Client: Which surface of the target does the binder cover? The target is a DUF4262 domain-containing protein from Paenibacillus, and the binder a 90-residue minibinder.

Target: MTMNREERKKAMKMATAIAEMGWRADIVPASEYDGIHANYHTHGLQENFGHIDFQVVLPIDPSKTHAVMFQIIENIKEGKVYEEGKLYDDIIPMPMGFKVFKECGRDVLRLLIPDGQGRHPDDPQCEPFFRLQLDDYPFDS

Starting binder: SEFDEEWQKYVNQIVDIASGLGLDSEETKKKLNEKKSDVEIELEDDGIAEIEIKLKDKNGKEYTLKAMVDLRKEDGKLRIYLKSISAKKN

Structure prediction before any mutation:
């Protein structure tokens, strides 16, 4: 499918950030999508750091989302490899997990944030808000 | 103005992000506001603008923050959206 001129101009500006910075985080807040899920996702990590790109879909405070994402990126730059099926406490003191999902035909590593009781989204007792992290996104299906 | 109000919301977002990196909030705000006129022109011309600022933390370590914003009209009102962000140590 062919992009029009304005779409190409925006795509070129976005691509320049990867070339200059090594990565970028693209931001789709819940209000721009379905009112329920955010989509903060990275580009450039595979090319520049050999690590799968990741996403955060829980619609929490944006500054907290970005702080968590920056910490993940800094850890990756230092050699960390994040994988699904493990818990990690090197992002914030509370252990977090990851799960692989498809986003527009590519694999991404989705961050899984536990609820206020430390329960993860696959726990039936996890608060409903945090369990939304396991939903399939419509634009990926 | 409508643009000025939206600009300040955007500035507040970036200040919050930069503070998470240990970067001074007043310095961040100052440098973003110095870019305001150029960003407004770029948004009018292209619909998307690139903002790059260099900031130092308390130890003198320099960071580059780069953000992409676009301008949309929603229900007759202007909105500035942070489309992407990146950061690196220099």
């Amino acid at each position: 499918m062919t992009m029009n001129r304005e779409e190409r101009k925006k795509a070129m500006k976005m691509a320049t950030a990867i070339a200059e910075m090594g990565w970028r985080a693209d931001i789709v807040p819940a209000s721009e999508y379905d009112g329920i899920h955010a989509n903060y996702h990275t580009h450039g990590l595979q090319e520049n750091f050999g690590h799968i790109d990741f996403q955060v879909v829980l619609p929490i405070d944006p500054s907290k989302t970005h702080a968590v994402m920056f910490q993940i990126i800094e850890n990756i730059k230092e050699g960390k490899v994040y994988e699904e099926g493990k818990l990690y406490d090197d992002i914030i003191p509370m252990p977090m997990g990851f799960k692989v999902f498809k986003e527009c035909g590519r694999d991404v590593l989705r961050l899984l944030i536990p609820d206020g009781q430390g329960r993860h989204p696959d726990d039936p007792q996890c608060e409903p808000f945090f369990r939304l992290q396991l939903d399939d996104y419509p634009f990926d299906s | 103005s409508e643009f000025d109000e939206e600009w300040q919301k955007y500035v507040n977002q970036i200040v919050d992000i930069a503070s998470g990196l240990g970067l001074d909030s007043e310095e961040t705000k100052k440098k973003l506001n110095e870019k305001k006129s150029d960003v407004e022109i770029e948004l009018e011309d292209d619909g998307i603008a690139e903002i790059e600022i260099k900031l130092k933390d308390k130890n003198g370590k320099e960071y580059t923050l780069k953000a992409m914003v676009d301008l949309r009209k929603e229900d007759g009102k202007l909105r500035i959206y942070l489309k992407s962000i990146s950061a690196k140590k220099n």

Consultant: It covers an exposed strand and the flanking helices. The binder's third strand pairs with target Ala25 and Ile27, its sheet faces a helix bearing Lys13, Met14 and Met21, and its first helix meets target His66 and Phe70. Every structure and binding effect here is a computed prediction, not a measurement.

Client: In what direction, if any, would E52F/A87R move binding?

Consultant: Downward, by prediction. Phe52 removes a like charge near target Glu20 but only grazes the surface. Arg87 keeps alanine's contacts with target Trp23 and Phe70 and adds a salt bridge to Glu74, while binder Ser86 loses a hydrogen bond to Trp23. Better charge matching apparently isn't enough.

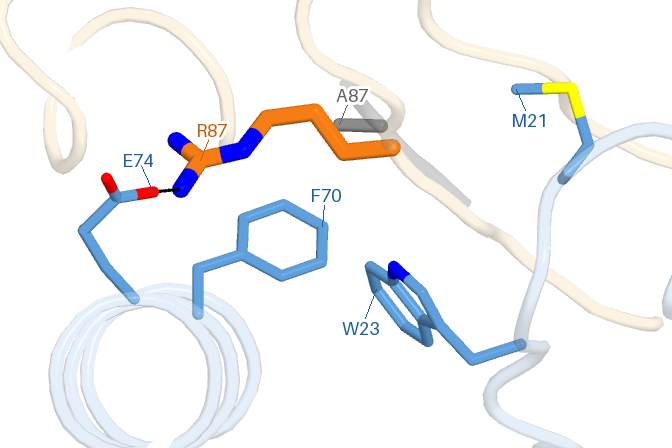
A87R near target Trp23, Phe70 and Glu74, with the old side chain gray, the new orange and target residues blue. Throughout, dashed lines are the polar contacts of just the one model drawn; the discussion ignores those that don't recur across predictions.

Client: Is M68E/S86G tolerated without loss of affinity?

Consultant: No, predicted affinity falls sharply, with no reliable placement of the binder. Met68 lay against target Lys13 and Met14, and Ser86 hydrogen-bonded to target Trp23. Charging a greasy contact or loosening the strand with glycine could each be responsible.

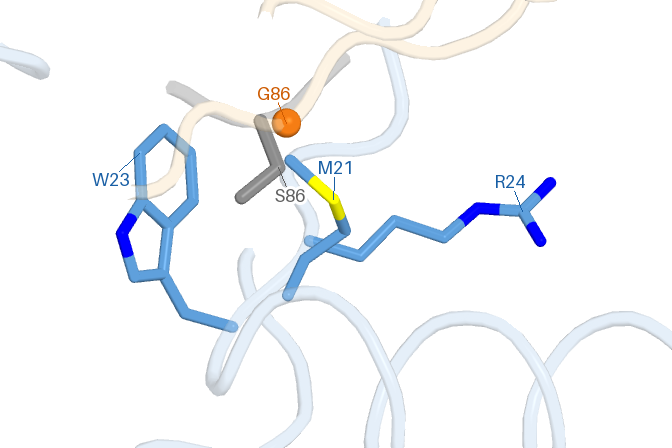
S86G beside target Met21, Trp23 and Arg24.

Client: If K66S/S84K were the only difference, would binding remain the same?

Consultant: No, it is predicted to decrease greatly, and the docking becomes uncertain. Serine is too short to replace Lys66's reach across target Ala17 and Met21 to Glu20. Lysine may crowd the space Ser84 occupied by target Met14 and Asp26.

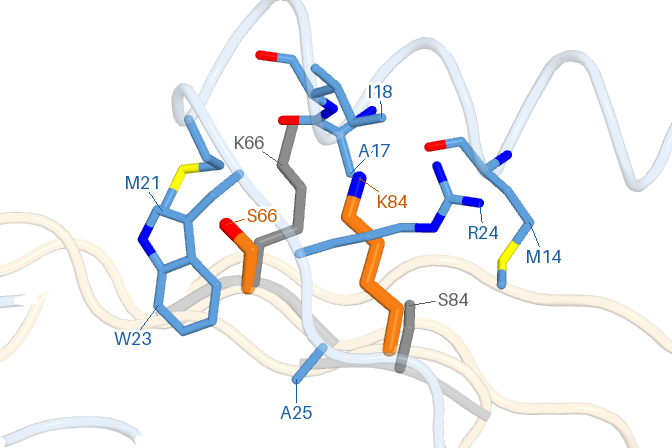
S84K/K66S overlaid on the earlier pose, near target Met14, Ala17 and Met21.

Client: Up, down or flat: how does S84H/K88R affect binding?

Consultant: Far down in the prediction, again without a trustworthy pose. Lys88 touched target Met21 and hydrogen-bonded to Glu20's backbone. Arginine preserves that charge, so I suspect the added bulk at binder position 84, though neither mutation is isolated.

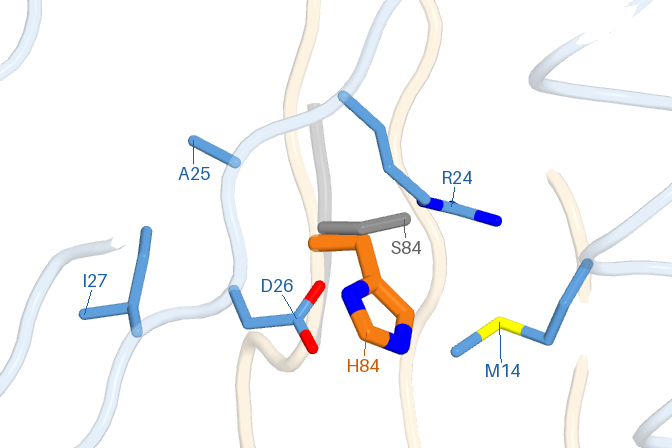
S84H among target Met14, Arg24 and Asp26.

Client: Will the target be bound less tightly after D46E/S86L?

Consultant: Yes, much less tightly, the prediction says, and no dependable complex emerges. Asp46 formed salt bridges with target Lys9 and Lys13, which a longer acid may miss. Leucine may be too large for Ser86's place between target Met21 and Arg24.

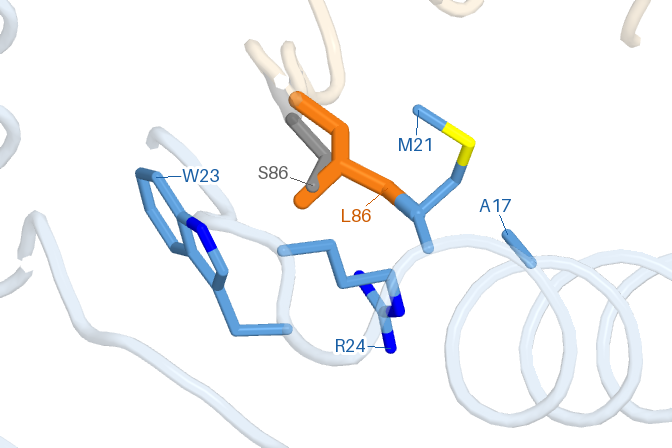
S86L near target Met21, Trp23 and Arg24.

Client: Were the binder to carry D46Y/I85D, how would it fare?

Consultant: Likely far worse, with its position unresolved. Tyrosine gives up Asp46's charge pairing. Ile85 paired with target Ala25's backbone and nestled against Ile27 and His66, a sheltered spot where aspartate would probably be costly.

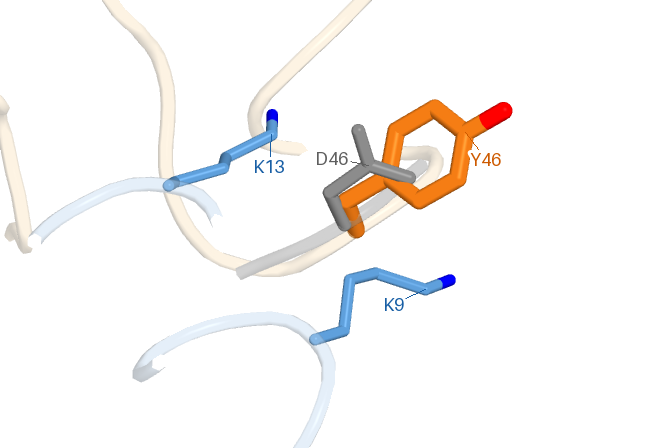
D46Y overlaid on the earlier pose, beside target Lys9 and Lys13.

Client: Which way would D46E/A87D move binding?

Consultant: Downward, as modelled. Glu46 still touches target Lys9 but loses the salt bridges to Lys9 and Lys13. Asp87 pairs with target Lys77 yet sits near Glu74, which may offset the gain.

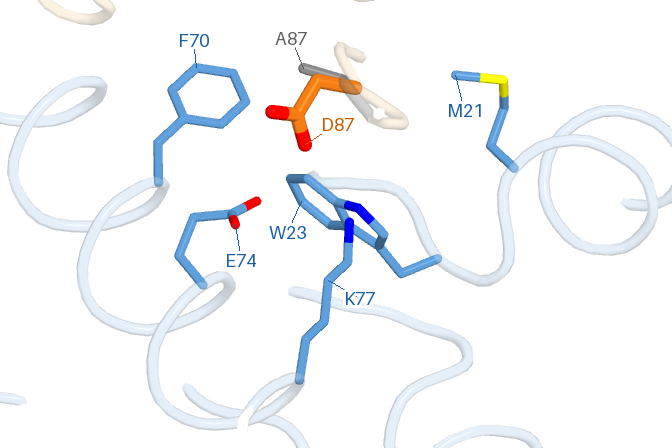
A87D near target Phe70, Glu74 and Lys77.

Client: Does affinity survive L21D/Y81K intact?

Consultant: No, computed affinity drops. Asp21 abandons leucine's hydrophobic contact with target Phe70. Lys81 replaces tyrosine's packing against target Glu32 with a salt bridge, but elsewhere the binder loses salt bridges to target Lys9 and Lys13.

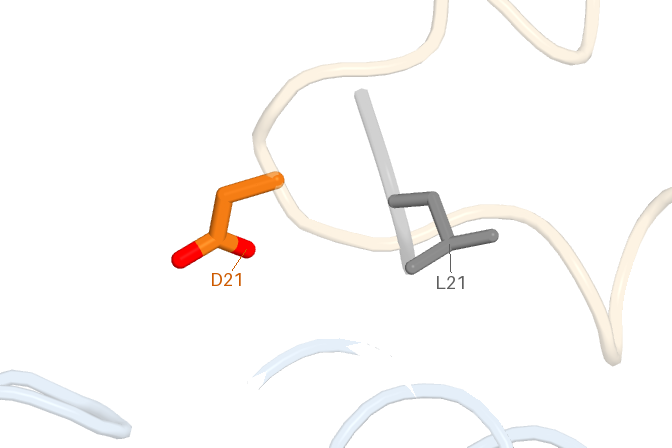
L21D, with the old binder overlaid on the new pose and no target residue close enough to draw.

Client: With only K35H/A87S changed, would binding stay the same?

Consultant: No, it is predicted to increase greatly, making this mutant the current lead. Ser87 keeps alanine's contacts with target Trp23 and Phe70 and adds a hydrogen bond to His66, while binder Ile17 gains target Ser63. Position 35 has no lasting target contact either way, so the small hydroxyl is the likelier, though unproven, cause.

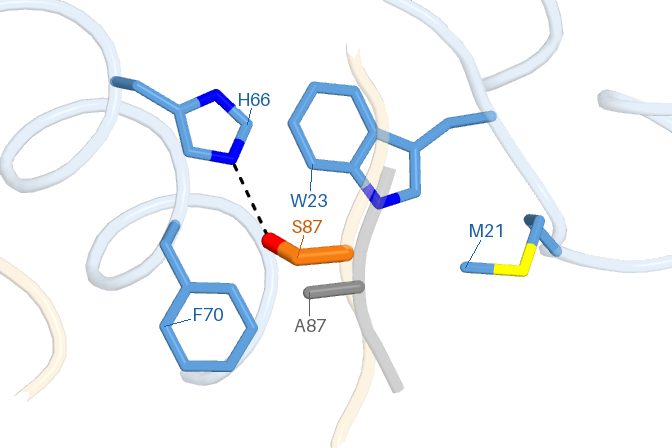
A87S beside target Trp23, His66 and Phe70.

Client: Up, down or flat for K66I/S86A on that lead?

Consultant: Flat, by prediction, so the lead stands. Ile66 loses lysine's salt bridge but rests against target Glu20 and Met21. Ala86 loses the hydrogen bond to target Trp23's backbone but still fits against Met21 and Arg24. Neither polar contact looks essential.

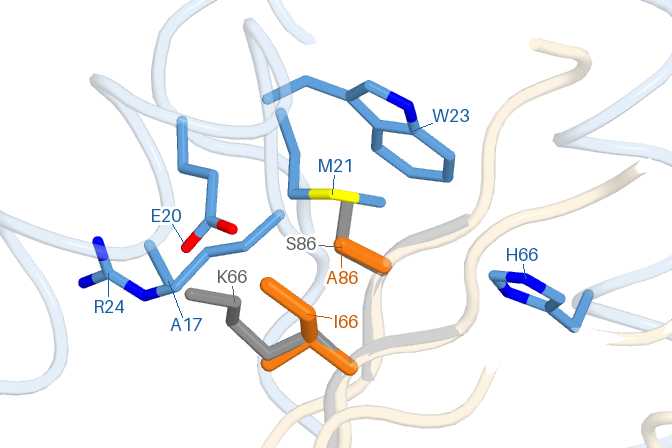
S86A/K66I near target Glu20, Met21 and Arg24.

Client: Is the target held less tightly after K66I/S86G?

Consultant: Yes, far less tightly in the prediction. Ile66 makes the same contacts as in the previous mutant, but Gly86 merely brushes target Met21 and Arg24. Only alanine's methyl group separates these mutants, suggesting that position 86 needs a side chain for packing or strand stability.

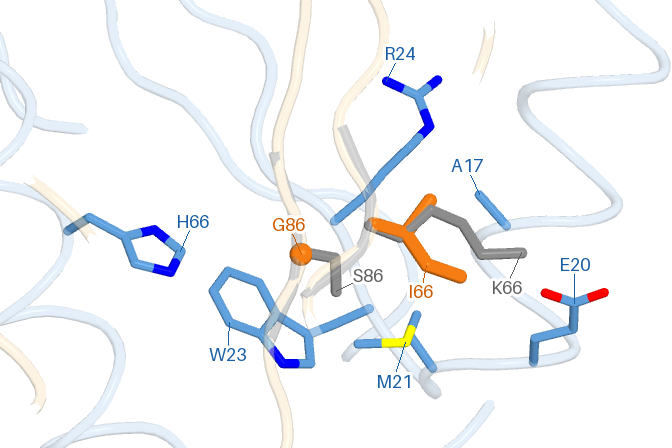
S86G/K66I near target Glu20, Met21 and Arg24.

Client: How would V39A/I48W fare against the current lead?

Consultant: Likely better, and it becomes the current lead, retaining K35H/A87S. Ile48 touched target Lys10 and made a backbone hydrogen bond with Lys13. Trp48 spreads across Lys9, Lys10 and Lys13 and hydrogen-bonds to Glu6; a broad ring plausibly suits those lysines' hydrocarbon stems. Binder Glu50 takes over the Lys13 salt bridge from Glu42 and Asp46. Position 39 makes no lasting target contact, though it could act indirectly.

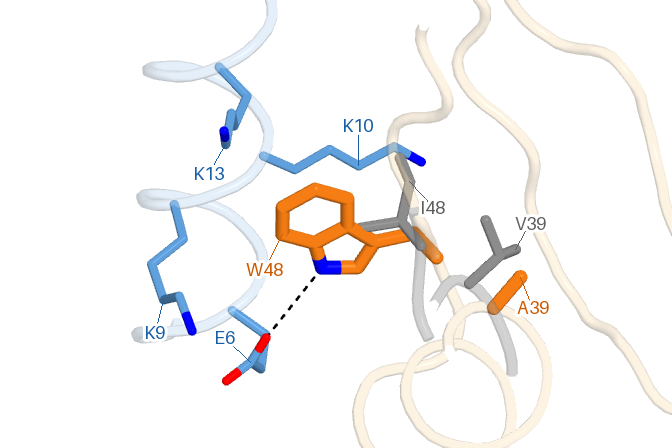
I48W/V39A, with target Glu6, Lys9, Lys10 and Lys13.

Client: Where would I17N/D46I move binding?

Consultant: Steeply downward, as computed. Asn17 still meets target Ser63 and His66, but with a polar group replacing hydrocarbon. Ile46 removes a like charge beside target Glu6, while binder Met68 loses target Met14. Poorer hydrophobic packing may explain it.

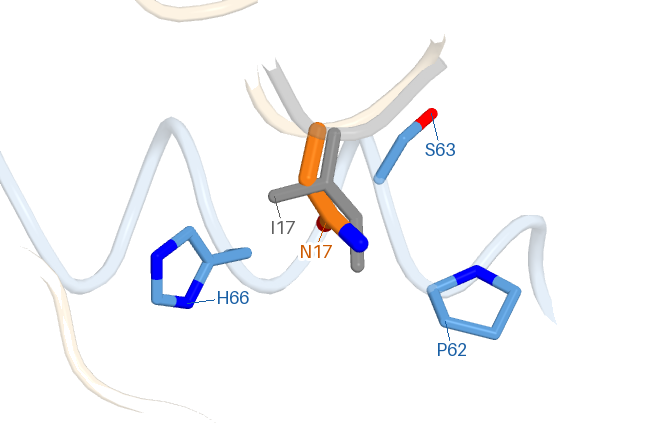
I17N beside target Pro62, Ser63 and His66.

Client: Is L21W/S87W tolerated without losing affinity?

Consultant: No, the predicted loss is large. Both tryptophans touch target Phe70, and Trp87 also reaches Ile73, but serine's hydrogen bond to His66 disappears. Binder Ile17, Tyr63 and Lys66 each lose contact, as though the rings prop the interface open.

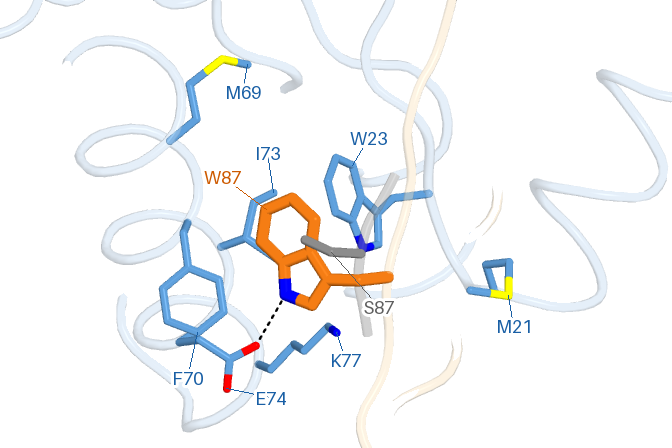
S87W among target Trp23, Phe70 and Ile73.

Client: Would E50D/L82K alone leave binding unchanged?

Consultant: No, it is expected to decrease. The shorter Asp50 loses the salt bridge to target Lys13. Lys82 gives up leucine's hold on target Ile27 and only skims Met14. Binder Trp48's hydrogen bond to target Glu6 also goes.

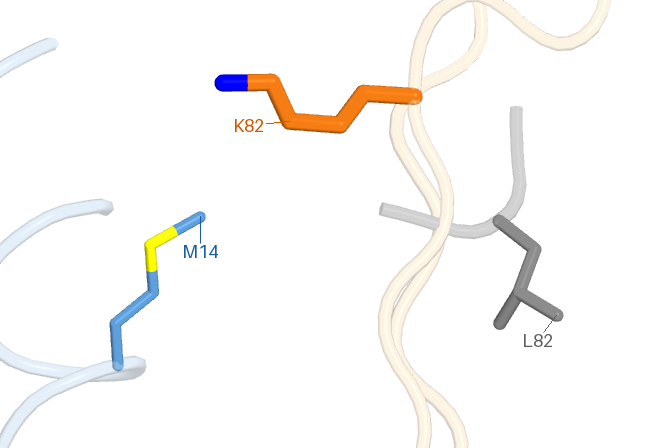
L82K near target Met14, with the old binder overlaid on the new pose.

Client: Is D70W/K88Y up, down or flat?

Consultant: Far down, by prediction. Trp70 exchanges aspartate's salt bridge with target Lys10 for a glancing touch. Tyr88 stays against target Met21 but loses lysine's hydrogen bond to Glu20's backbone. Neither ring seems to repay the lost polar contact.

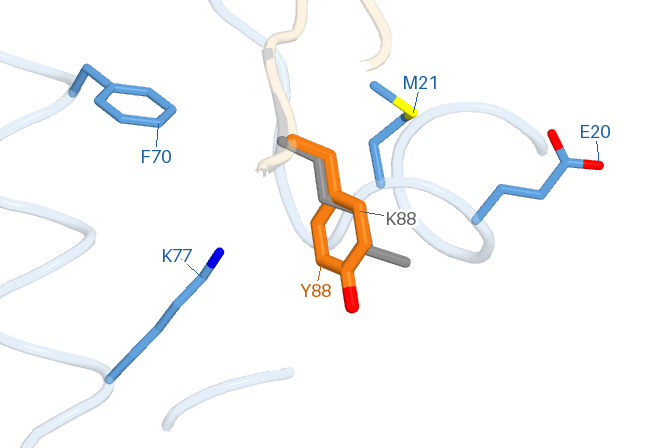
K88Y near target Glu20, Met21 and Phe70.

Client: Will binding be less tight after L21V/E50M?

Consultant: Yes, modelled binding is weaker. Val21 still touches target Phe70, perhaps less fully than leucine. Met50 lies along target Lys13 but cannot form glutamate's salt bridge.

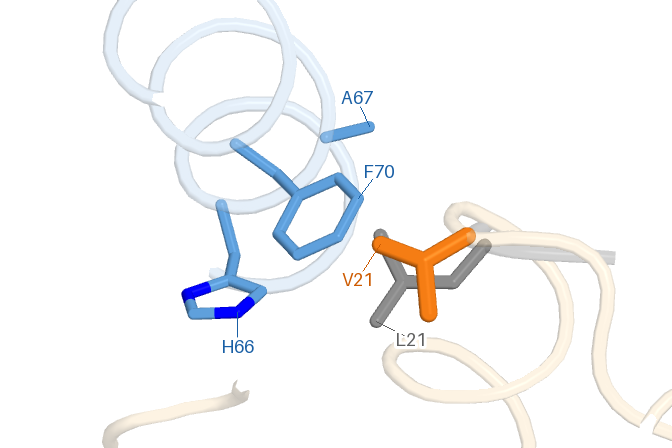
L21V near target His66, Ala67 and Phe70.

Client: How would a binder carrying W48E/T64Y compare?

Consultant: Likely worse than the current lead. Glu48 pairs with target Lys13, but binder Glu50 loses that partner, and tryptophan's lysine packing and bond to target Glu6 vanish. Tyr64 touches target Met21 as threonine did. Losing the broad ring plausibly matters most.

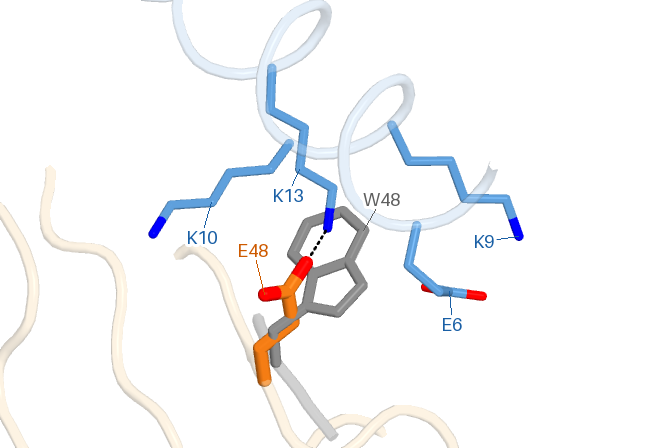
W48E near target Glu6, Lys9, Lys10 and Lys13.

Client: Which design comes out best overall?

Consultant: The one carrying K35H/V39A/I48W/A87S, predicted to bind far better than the start, with a confidently modelled interface.

Its sequence: SEFDEEWQKYVNQIVDIASGLGLDSEETKKKLNEHKSDAEIELEDDGWAEIEIKLKDKNGKEYTLKAMVDLRKEDGKLRIYLKSISSKKN

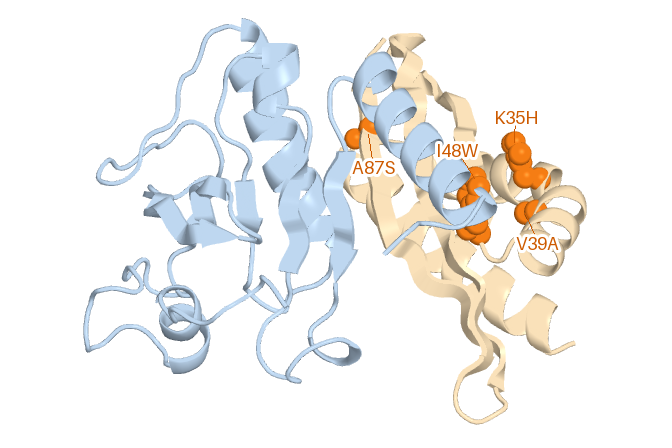
The final complex, with the target pale blue, the binder pale orange and the side chains that differ from the start as orange spheres.

Client: What does this target want from a binder?

Consultant: The predictions favor a strand paired with target Ala25 and Ile27, with hydrophobic binder residues at 82 and 85 and small ones at 84, 86 and 87. Serine or alanine suits 86, and serine at 87 reaches target His66.

Around that strand, they favor binder Ile17 and Leu21 against target His66 and Phe70, Met68 against Met14, and Lys88 by Glu20's backbone. The target's lysine-rich helix appears to want the binder's broad Trp48, supported by Glu50 and Asp70.

Because mutations come in pairs, most single-position preferences are inferences. The predictions argue against glycine at 86, bulk at 84, 86 or 87, and trading hydrophobic contacts for charges, even where a new salt bridge forms.